The target is an ACT domain-containing protein from Pseudomonadota.

Target sequence: MPAISNLPTLLAAMAPVLRPGVFVFCEMPELDGPTLAELSPVVVVQEGEAVTVVVSQDVAVAHGLTFGPAMRMISLTVHSALEAVGLTAAFATALAEAGVGANVVAGSRHDHIFVPEHQAEEAMTALKALQARSRG

Starting minibinder: QERRYRISDPNGYLELLVHEDDDDPESREVILVLRAPRASAERARAVLERAAAVRERRGYTVTAELDLN

A model of the two together, with the target as the first chain:
């Protein structure tokens, strides 16, 4: 499917999926190739003063990493264009109105949202409601 | 020294206890105890095996125990 940039079309088709597994954000002073391979992070952000990795909680614990709160990963299965306007604002607003913190990462095809584990059900409900409102 | 890690699980939680001898810098021994619900034994075993392998690669002699409830 080609990438979509039309906001009403994106919202109607965004189809949120709750991914299996629990993820945590870890801050590392540096990240070398062997460590990257061992951790298999779903997200890596080079911040200059440190590296943020998002990894499965089991991996973080096994490796003895310090990490933040437990998160669940929600993926929007619609193929969204990186230049599309308004999608992030719409779903972040819907989540905020539901009292859910959203940690958003854009991929080349899909947006991904990390939410506190204890709020995953509320987050999925809010995103499905947003999609339903947009379909009419 | 003891470090404790808790992992959320549908059947309760997993808890990894890591014991190292901080007072002997020549000691390369570590004891790992993973406590878990019996229903989560497969997941618990995988976590413990990885934790042991990571420390073995770092040069530790690892004693690992799985404690199911």

Every structure here is computed, and every statement about binding is inferred from those predictions rather than measured.

Step 1 is I7→R/R50→W, and it ranks far lower than the start. In the binder's first strand, I7 lies against the target's Q57 and V61, while R50, in the first helix, hydrogen-bonds to the backbone of target E38 and rests on V59 and A62. The variant has no reliable docking. Either a charge beside valine or a rigid ring replacing the flexible arginine could be responsible.

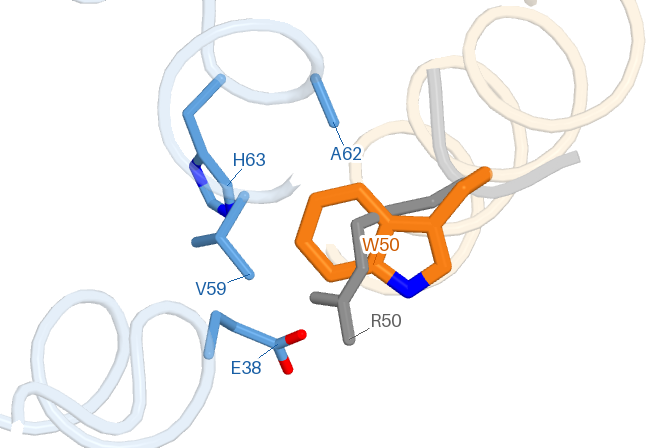
R50→W beside target E38, V59, A62 and H63, with the old side chain gray, the new one orange and target residues blue, as in all close-ups. The close-ups each come from a single predicted structure, whose polar contacts are dashed; the discussion ignores those that don't recur across predictions.

With R43→N/R58→H in step 2, the modelled interaction gets much weaker. On the binder's helix, R43 forms a salt bridge with target D58, and R58 hydrogen-bonds to the backbone of target H63. Both replacements are shorter and largely uncharged, so lost reach or charge may explain why the prediction cannot place the binder.

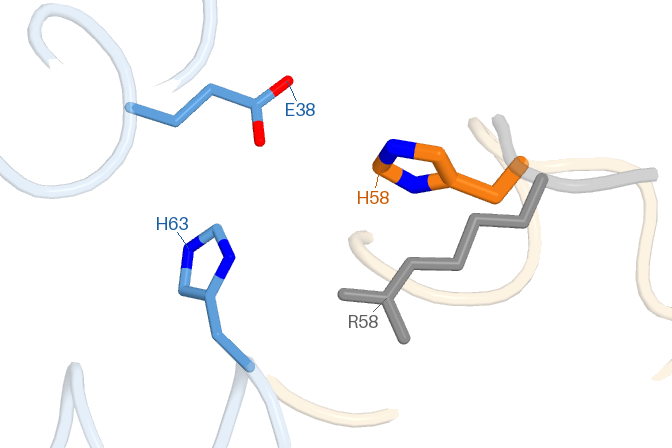
R58→H with target E38 and H63.

Step 3, I7→L/Y13→R, ranks higher and becomes the running best. Leucine keeps isoleucine's contacts with target Q57 and V61 and adds D58, perhaps because it branches farther from the backbone. The binder's loop position 13 has no consistent target contact before or after. Leucine offers the visible explanation, but the gain belongs to the pair.

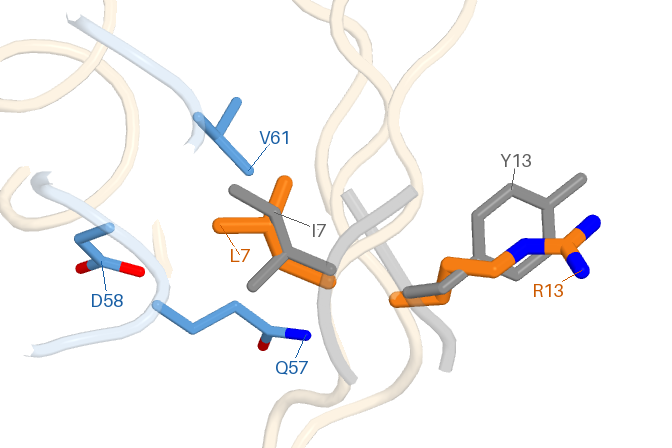
I7→L/Y13→R with target Q57, D58 and V61.

The pair L16→K/V47→Q in step 4 is predicted to be severely damaging. L16, in the binder's second strand, covers target V61, and the helical V47 sits against target D58. With both made polar, no dependable complex emerges. Burying lysine against valine would be costly, and the substitutions could also disturb the binder's own core.

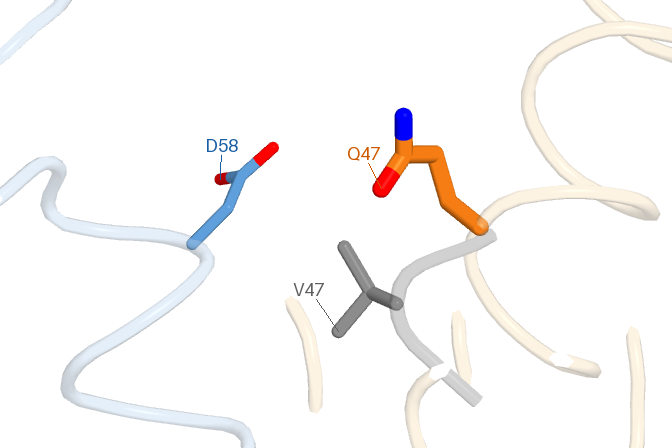
V47→Q near target D58, with the variant overlaid on the earlier design's pose.

In step 5, L7→I/L16→F/R55→E ranks far worse, leaving the binding mode uncertain. Position 7 returns to its starting residue, a larger ring replaces the leucine beside target V61, and the binder's helix loses the arginine that hydrogen-bonds to the backbone of target A62. Glutamate cannot donate that bond. Since isoleucine is compatible with the starting complex, suspicion falls mainly on the other two substitutions.

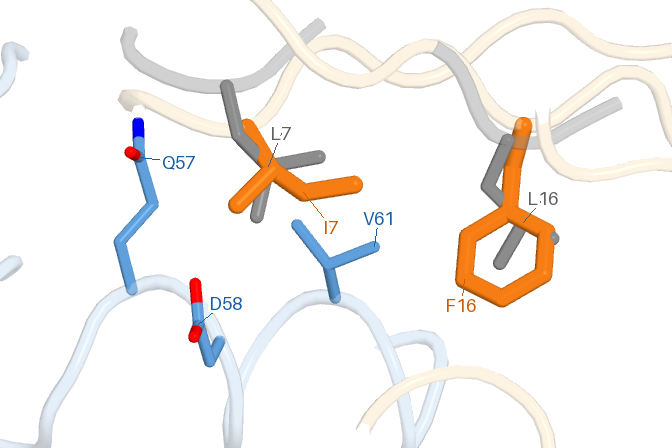
L7→I/L16→F near target Q57, D58 and V61, superimposed on the earlier pose.

Step 6 makes L7→T alone, which is superior by the score and is carried forward. The smaller threonine keeps contact with target Q57 but gives up D58 and V61. Meanwhile the binder's S8 gains backbone and side-chain hydrogen bonds to Q57, its V47 reaches target A62, and its R50 leaves target V59. The benefit may therefore come from a small resettling of the interface.

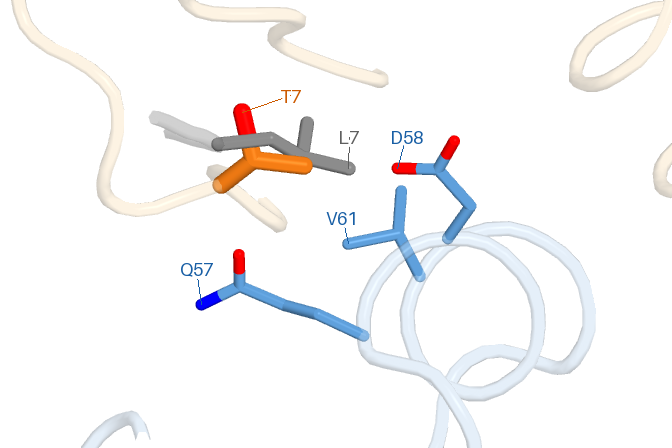
L7→T with target Q57, D58 and V61.

R55→M/R57→K, step 7, makes the modelled interaction much weaker, and the docking becomes unreliable. Methionine cannot reproduce the hydrogen bond from the binder's R55 to the backbone of target A62. The binder's R57 lies against target E38 and forms a salt bridge with it; lysine keeps the charge but lacks arginine's broad guanidinium group. Either loss could matter.

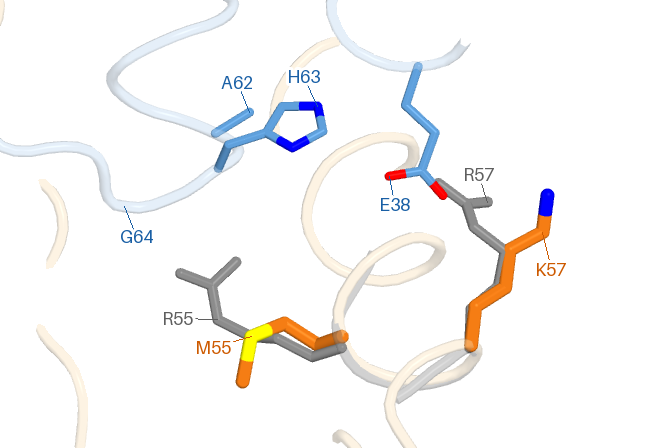
R55→M/R57→K near target E38, A62, H63 and G64, overlaid on the earlier pose.

Step 8, Y5→F, is predicted to be tolerated, ranking about level with the running best, which keeps its tyrosine. The ring on the binder's first strand still lies over target V61 and G64 and now also touches L65. The hydroxyl seems dispensable, as expected if the ring supplies the useful contact.

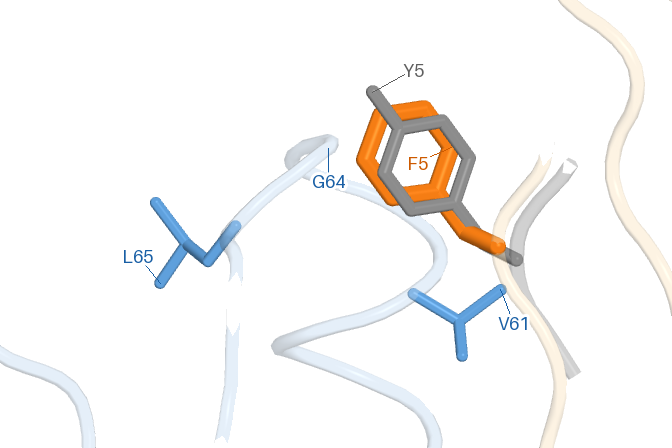
Y5→F with target V61, G64 and L65.

For step 9, S8→N/L16→A/R58→N ranks far lower. The binder's loop residue S8 hydrogen-bonds to target Q57 and E117, and asparagine would put its polar groups in different places. Alanine removes most of the side chain covering target V61, whereas the binder's R58 only grazes target H63 in the running best. The variant's placement is too uncertain to show which loss counts most.

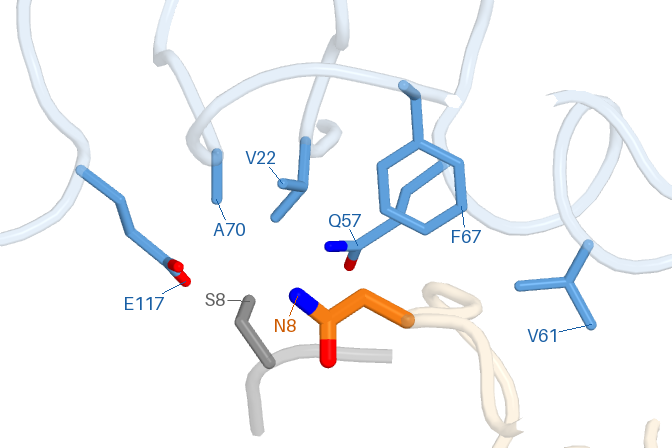
S8→N near target V22, Q57, V61, F67, A70 and E117, superimposed on the earlier pose.

Step 10 combines R6→E/S8→E/R43→F and is far inferior by the score, with no trustworthy docking. The binder's strand residue R6 only brushes target Q57, V61 and F67. However, glutamate at position 8 would face the like-charged target E117, and phenylalanine at 43 cannot form the salt bridge to target D58. Together the substitutions make the binder more negative against an acidic surface, a plausible source of repulsion.

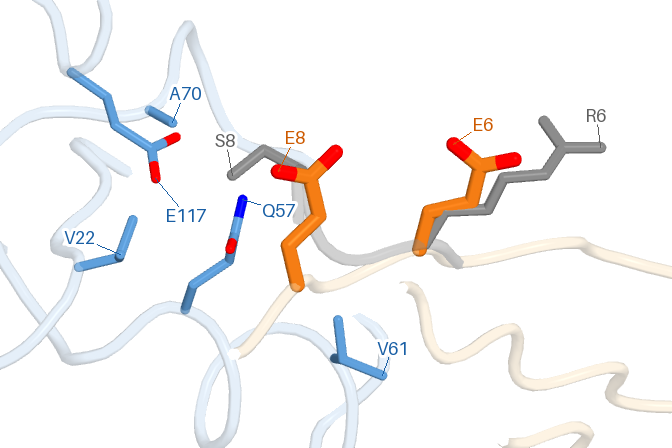
S8→E/R6→E near target V22, Q57, V61, A70 and E117, overlaid on the earlier pose.

In step 11, Y5→F/T7→L/L14→G is predicted to be advantageous and becomes the running best. F5 keeps the contacts with target V61 and G64, and L7 regains target D58 and V61 alongside Q57. Glycine removes a second-strand side chain that only skims target D58. The binder's R3 gains a hydrogen bond to the backbone of target G64 and its S8 meets target V22, while its V47 leaves target A62 and its R57 loses close packing with target E38 but keeps the salt bridge.

Earlier, Y5→F alone makes little difference and threonine outranks leucine. Removing the binder's L14 may give L7 room to settle, but L14→G is never tested alone, so this remains an inference.

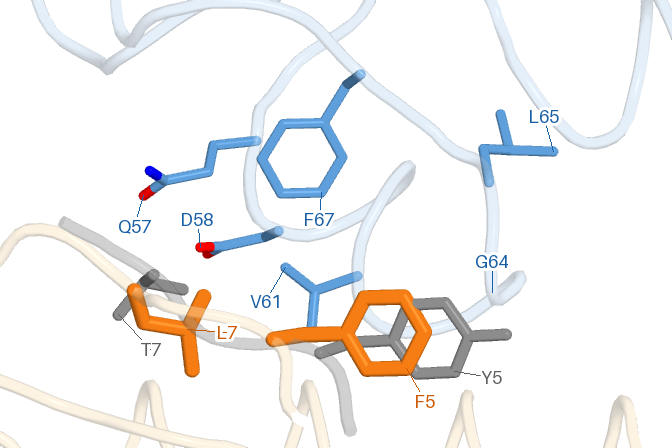
Y5→F/T7→L with target Q57, D58, V61, G64, L65 and F67.

L7→I/R55→L, in step 12, ranks far worse, and the prediction cannot settle on a complex. Isoleucine changes the shape presented to target Q57, D58 and V61, and leucine cannot hydrogen-bond to the backbone of target A62. This again suggests a role for the binder's R55, without isolating it.

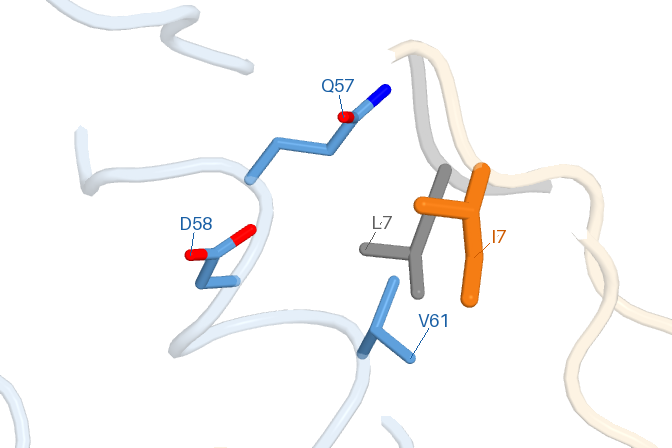
L7→I near target Q57, D58 and V61, superimposed on the earlier pose.

The modelled interaction gets much weaker with L16→A/R50→Y/R57→E in step 13, and no credible docking remains. Alanine shrinks the cover over target V61. The binder's R50 runs along target V59 and A62 and hydrogen-bonds to H63 and the E38 backbone, an arrangement tyrosine is unlikely to copy. Glutamate at binder position 57 would turn the attraction to target E38 into repulsion.

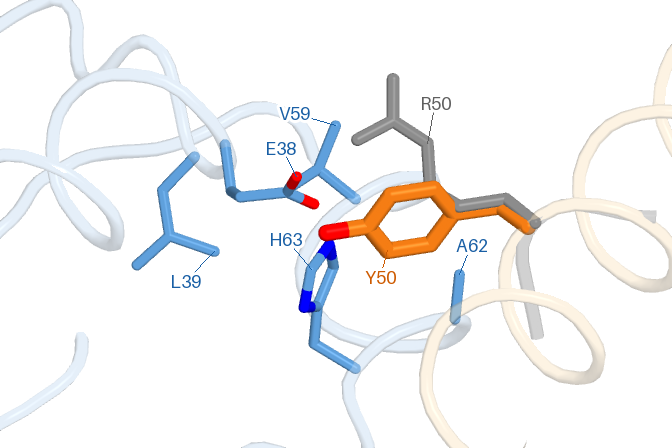
R50→Y near target E38, L39, V59, A62 and H63, overlaid on the earlier pose.

Step 14, L7→F, ranks lower. Phenylalanine still touches target Q57 and V61 but loses D58, and the binder's neighboring S8 leaves target V22. The flat, bulky ring probably fits this site less well than leucine, so extra hydrophobic surface is not enough.

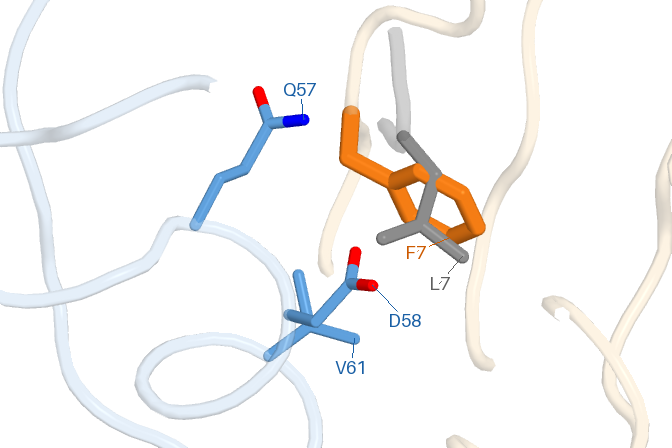
L7→F with target Q57, D58 and V61.

Step 15 introduces L7→M/V54→F/R57→M, which is far inferior by the score. M7 retains only target V61, and F54 rests on target H63 as the helical valine does. M57 loses the salt bridge to target E38, which the binder's R58 takes over. The binder also loses the R3 bond to target G64 and the S8 contact with target V22. A replacement salt bridge evidently does not offset the combined changes.

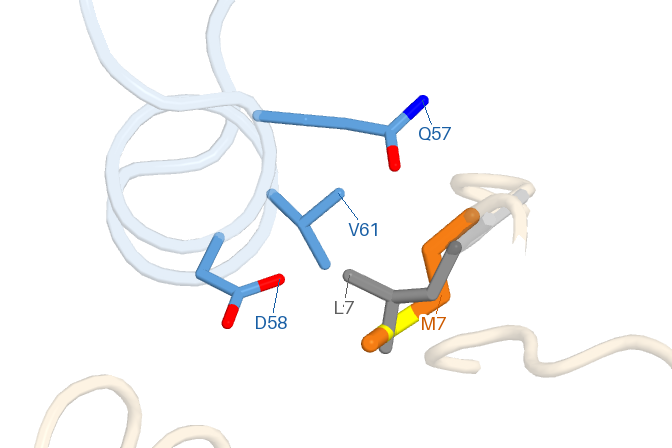
L7→M with target Q57, D58 and V61.

S8→A, step 16, is predicted to be damaging. The binder's backbone still hydrogen-bonds to target Q57, but the side-chain bonds to Q57 and E117 disappear, along with the V22 contact. Because alanine is serine without its hydroxyl, this comparison points directly to the value of that small polar group.

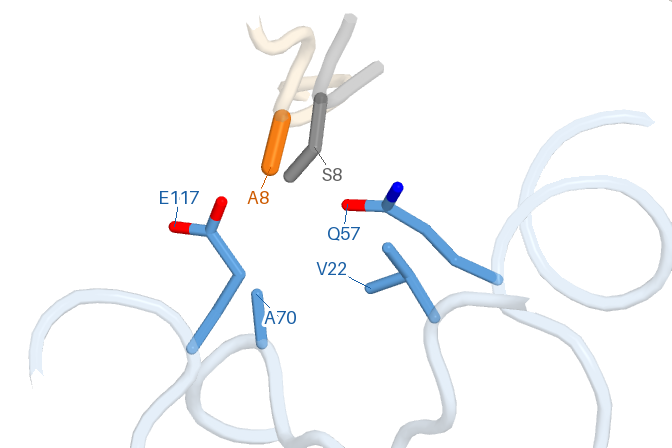
S8→A with target V22, Q57, A70 and E117.

In step 17, S40→Q ranks far lower. Neither residue at this binder loop position touches the target consistently, and the only contact lost is between the binder's S8 and target V22. The contacts do not explain so large a drop. Serine may help shape the loop leading into the helix.

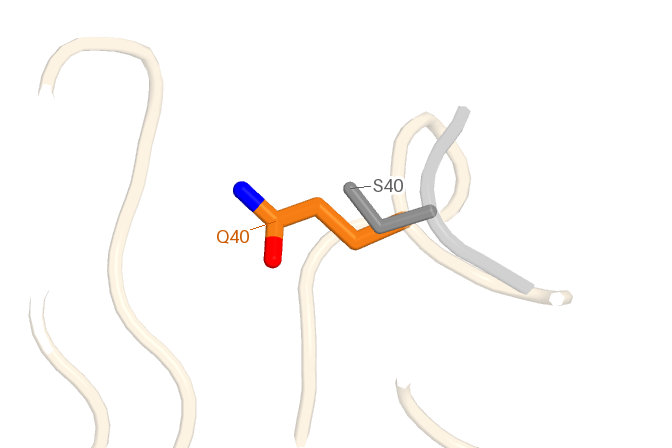
S40→Q, with no target residue close enough to be drawn.

With L16→I/R43→Y/R55→L, step 18 is predicted to be severely damaging, and the binder's position is unresolved. Isoleucine alters the fit against target V61, tyrosine removes the salt bridge to target D58, and leucine removes the bond to the backbone of target A62. Their separate costs are unknown.

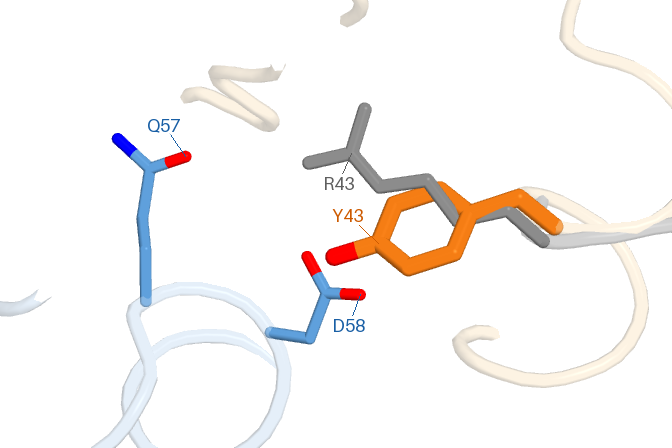
R43→Y near target Q57 and D58, superimposed on the earlier pose.

The overall best is the design from step 11. It carries Y5→F/I7→L/Y13→R/L14→G relative to the start, ranks far higher, and has a confidently predicted interface.

Final sequence: QERRFRLSDPNGRGELLVHEDDDDPESREVILVLRAPRASAERARAVLERAAAVRERRGYTVTAELDLN

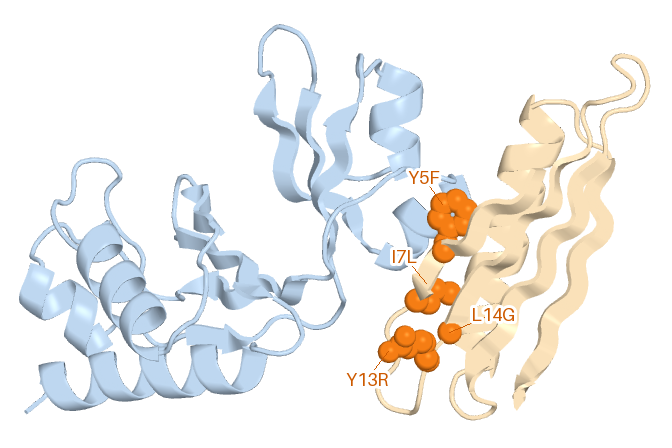
The whole final complex, with the target pale blue, the binder pale orange and side chains that differ from the start as orange spheres.

The predictions favor a binder that covers the target's helix from Q57 to H63 with nonpolar side chains and surrounds them with polar contacts. Around target V61, the preferred arrangement is an aromatic ring at binder position 5 and leucines at 7 and 16. Position 7 depends on context: threonine outranks leucine in one background, leucine features in the best design alongside G14, and phenylalanine does worse. The binder's V47, A51 and V54 supply compact surfaces against target D58, A62 and H63. At binder position 8, serine is favored for its hydroxyl, which reaches target Q57 and E117.

Arginines supply the other polar contacts. The binder's R43 and R57 pair with target D58 and E38, while its R3, R50, R55 and R58 bond to the target backbone at G64, E38, A62 and H63, respectively. Every variant that replaces a contacting arginine or L16 ranks far lower, although always with other substitutions present, so their individual importance is uncertain. The predictions argue against stripping these arginines, placing acids opposite target E38 or E117, putting charge beside target V61, or replacing the binder's S40 with glutamine, even though that position makes no steady contact with the target.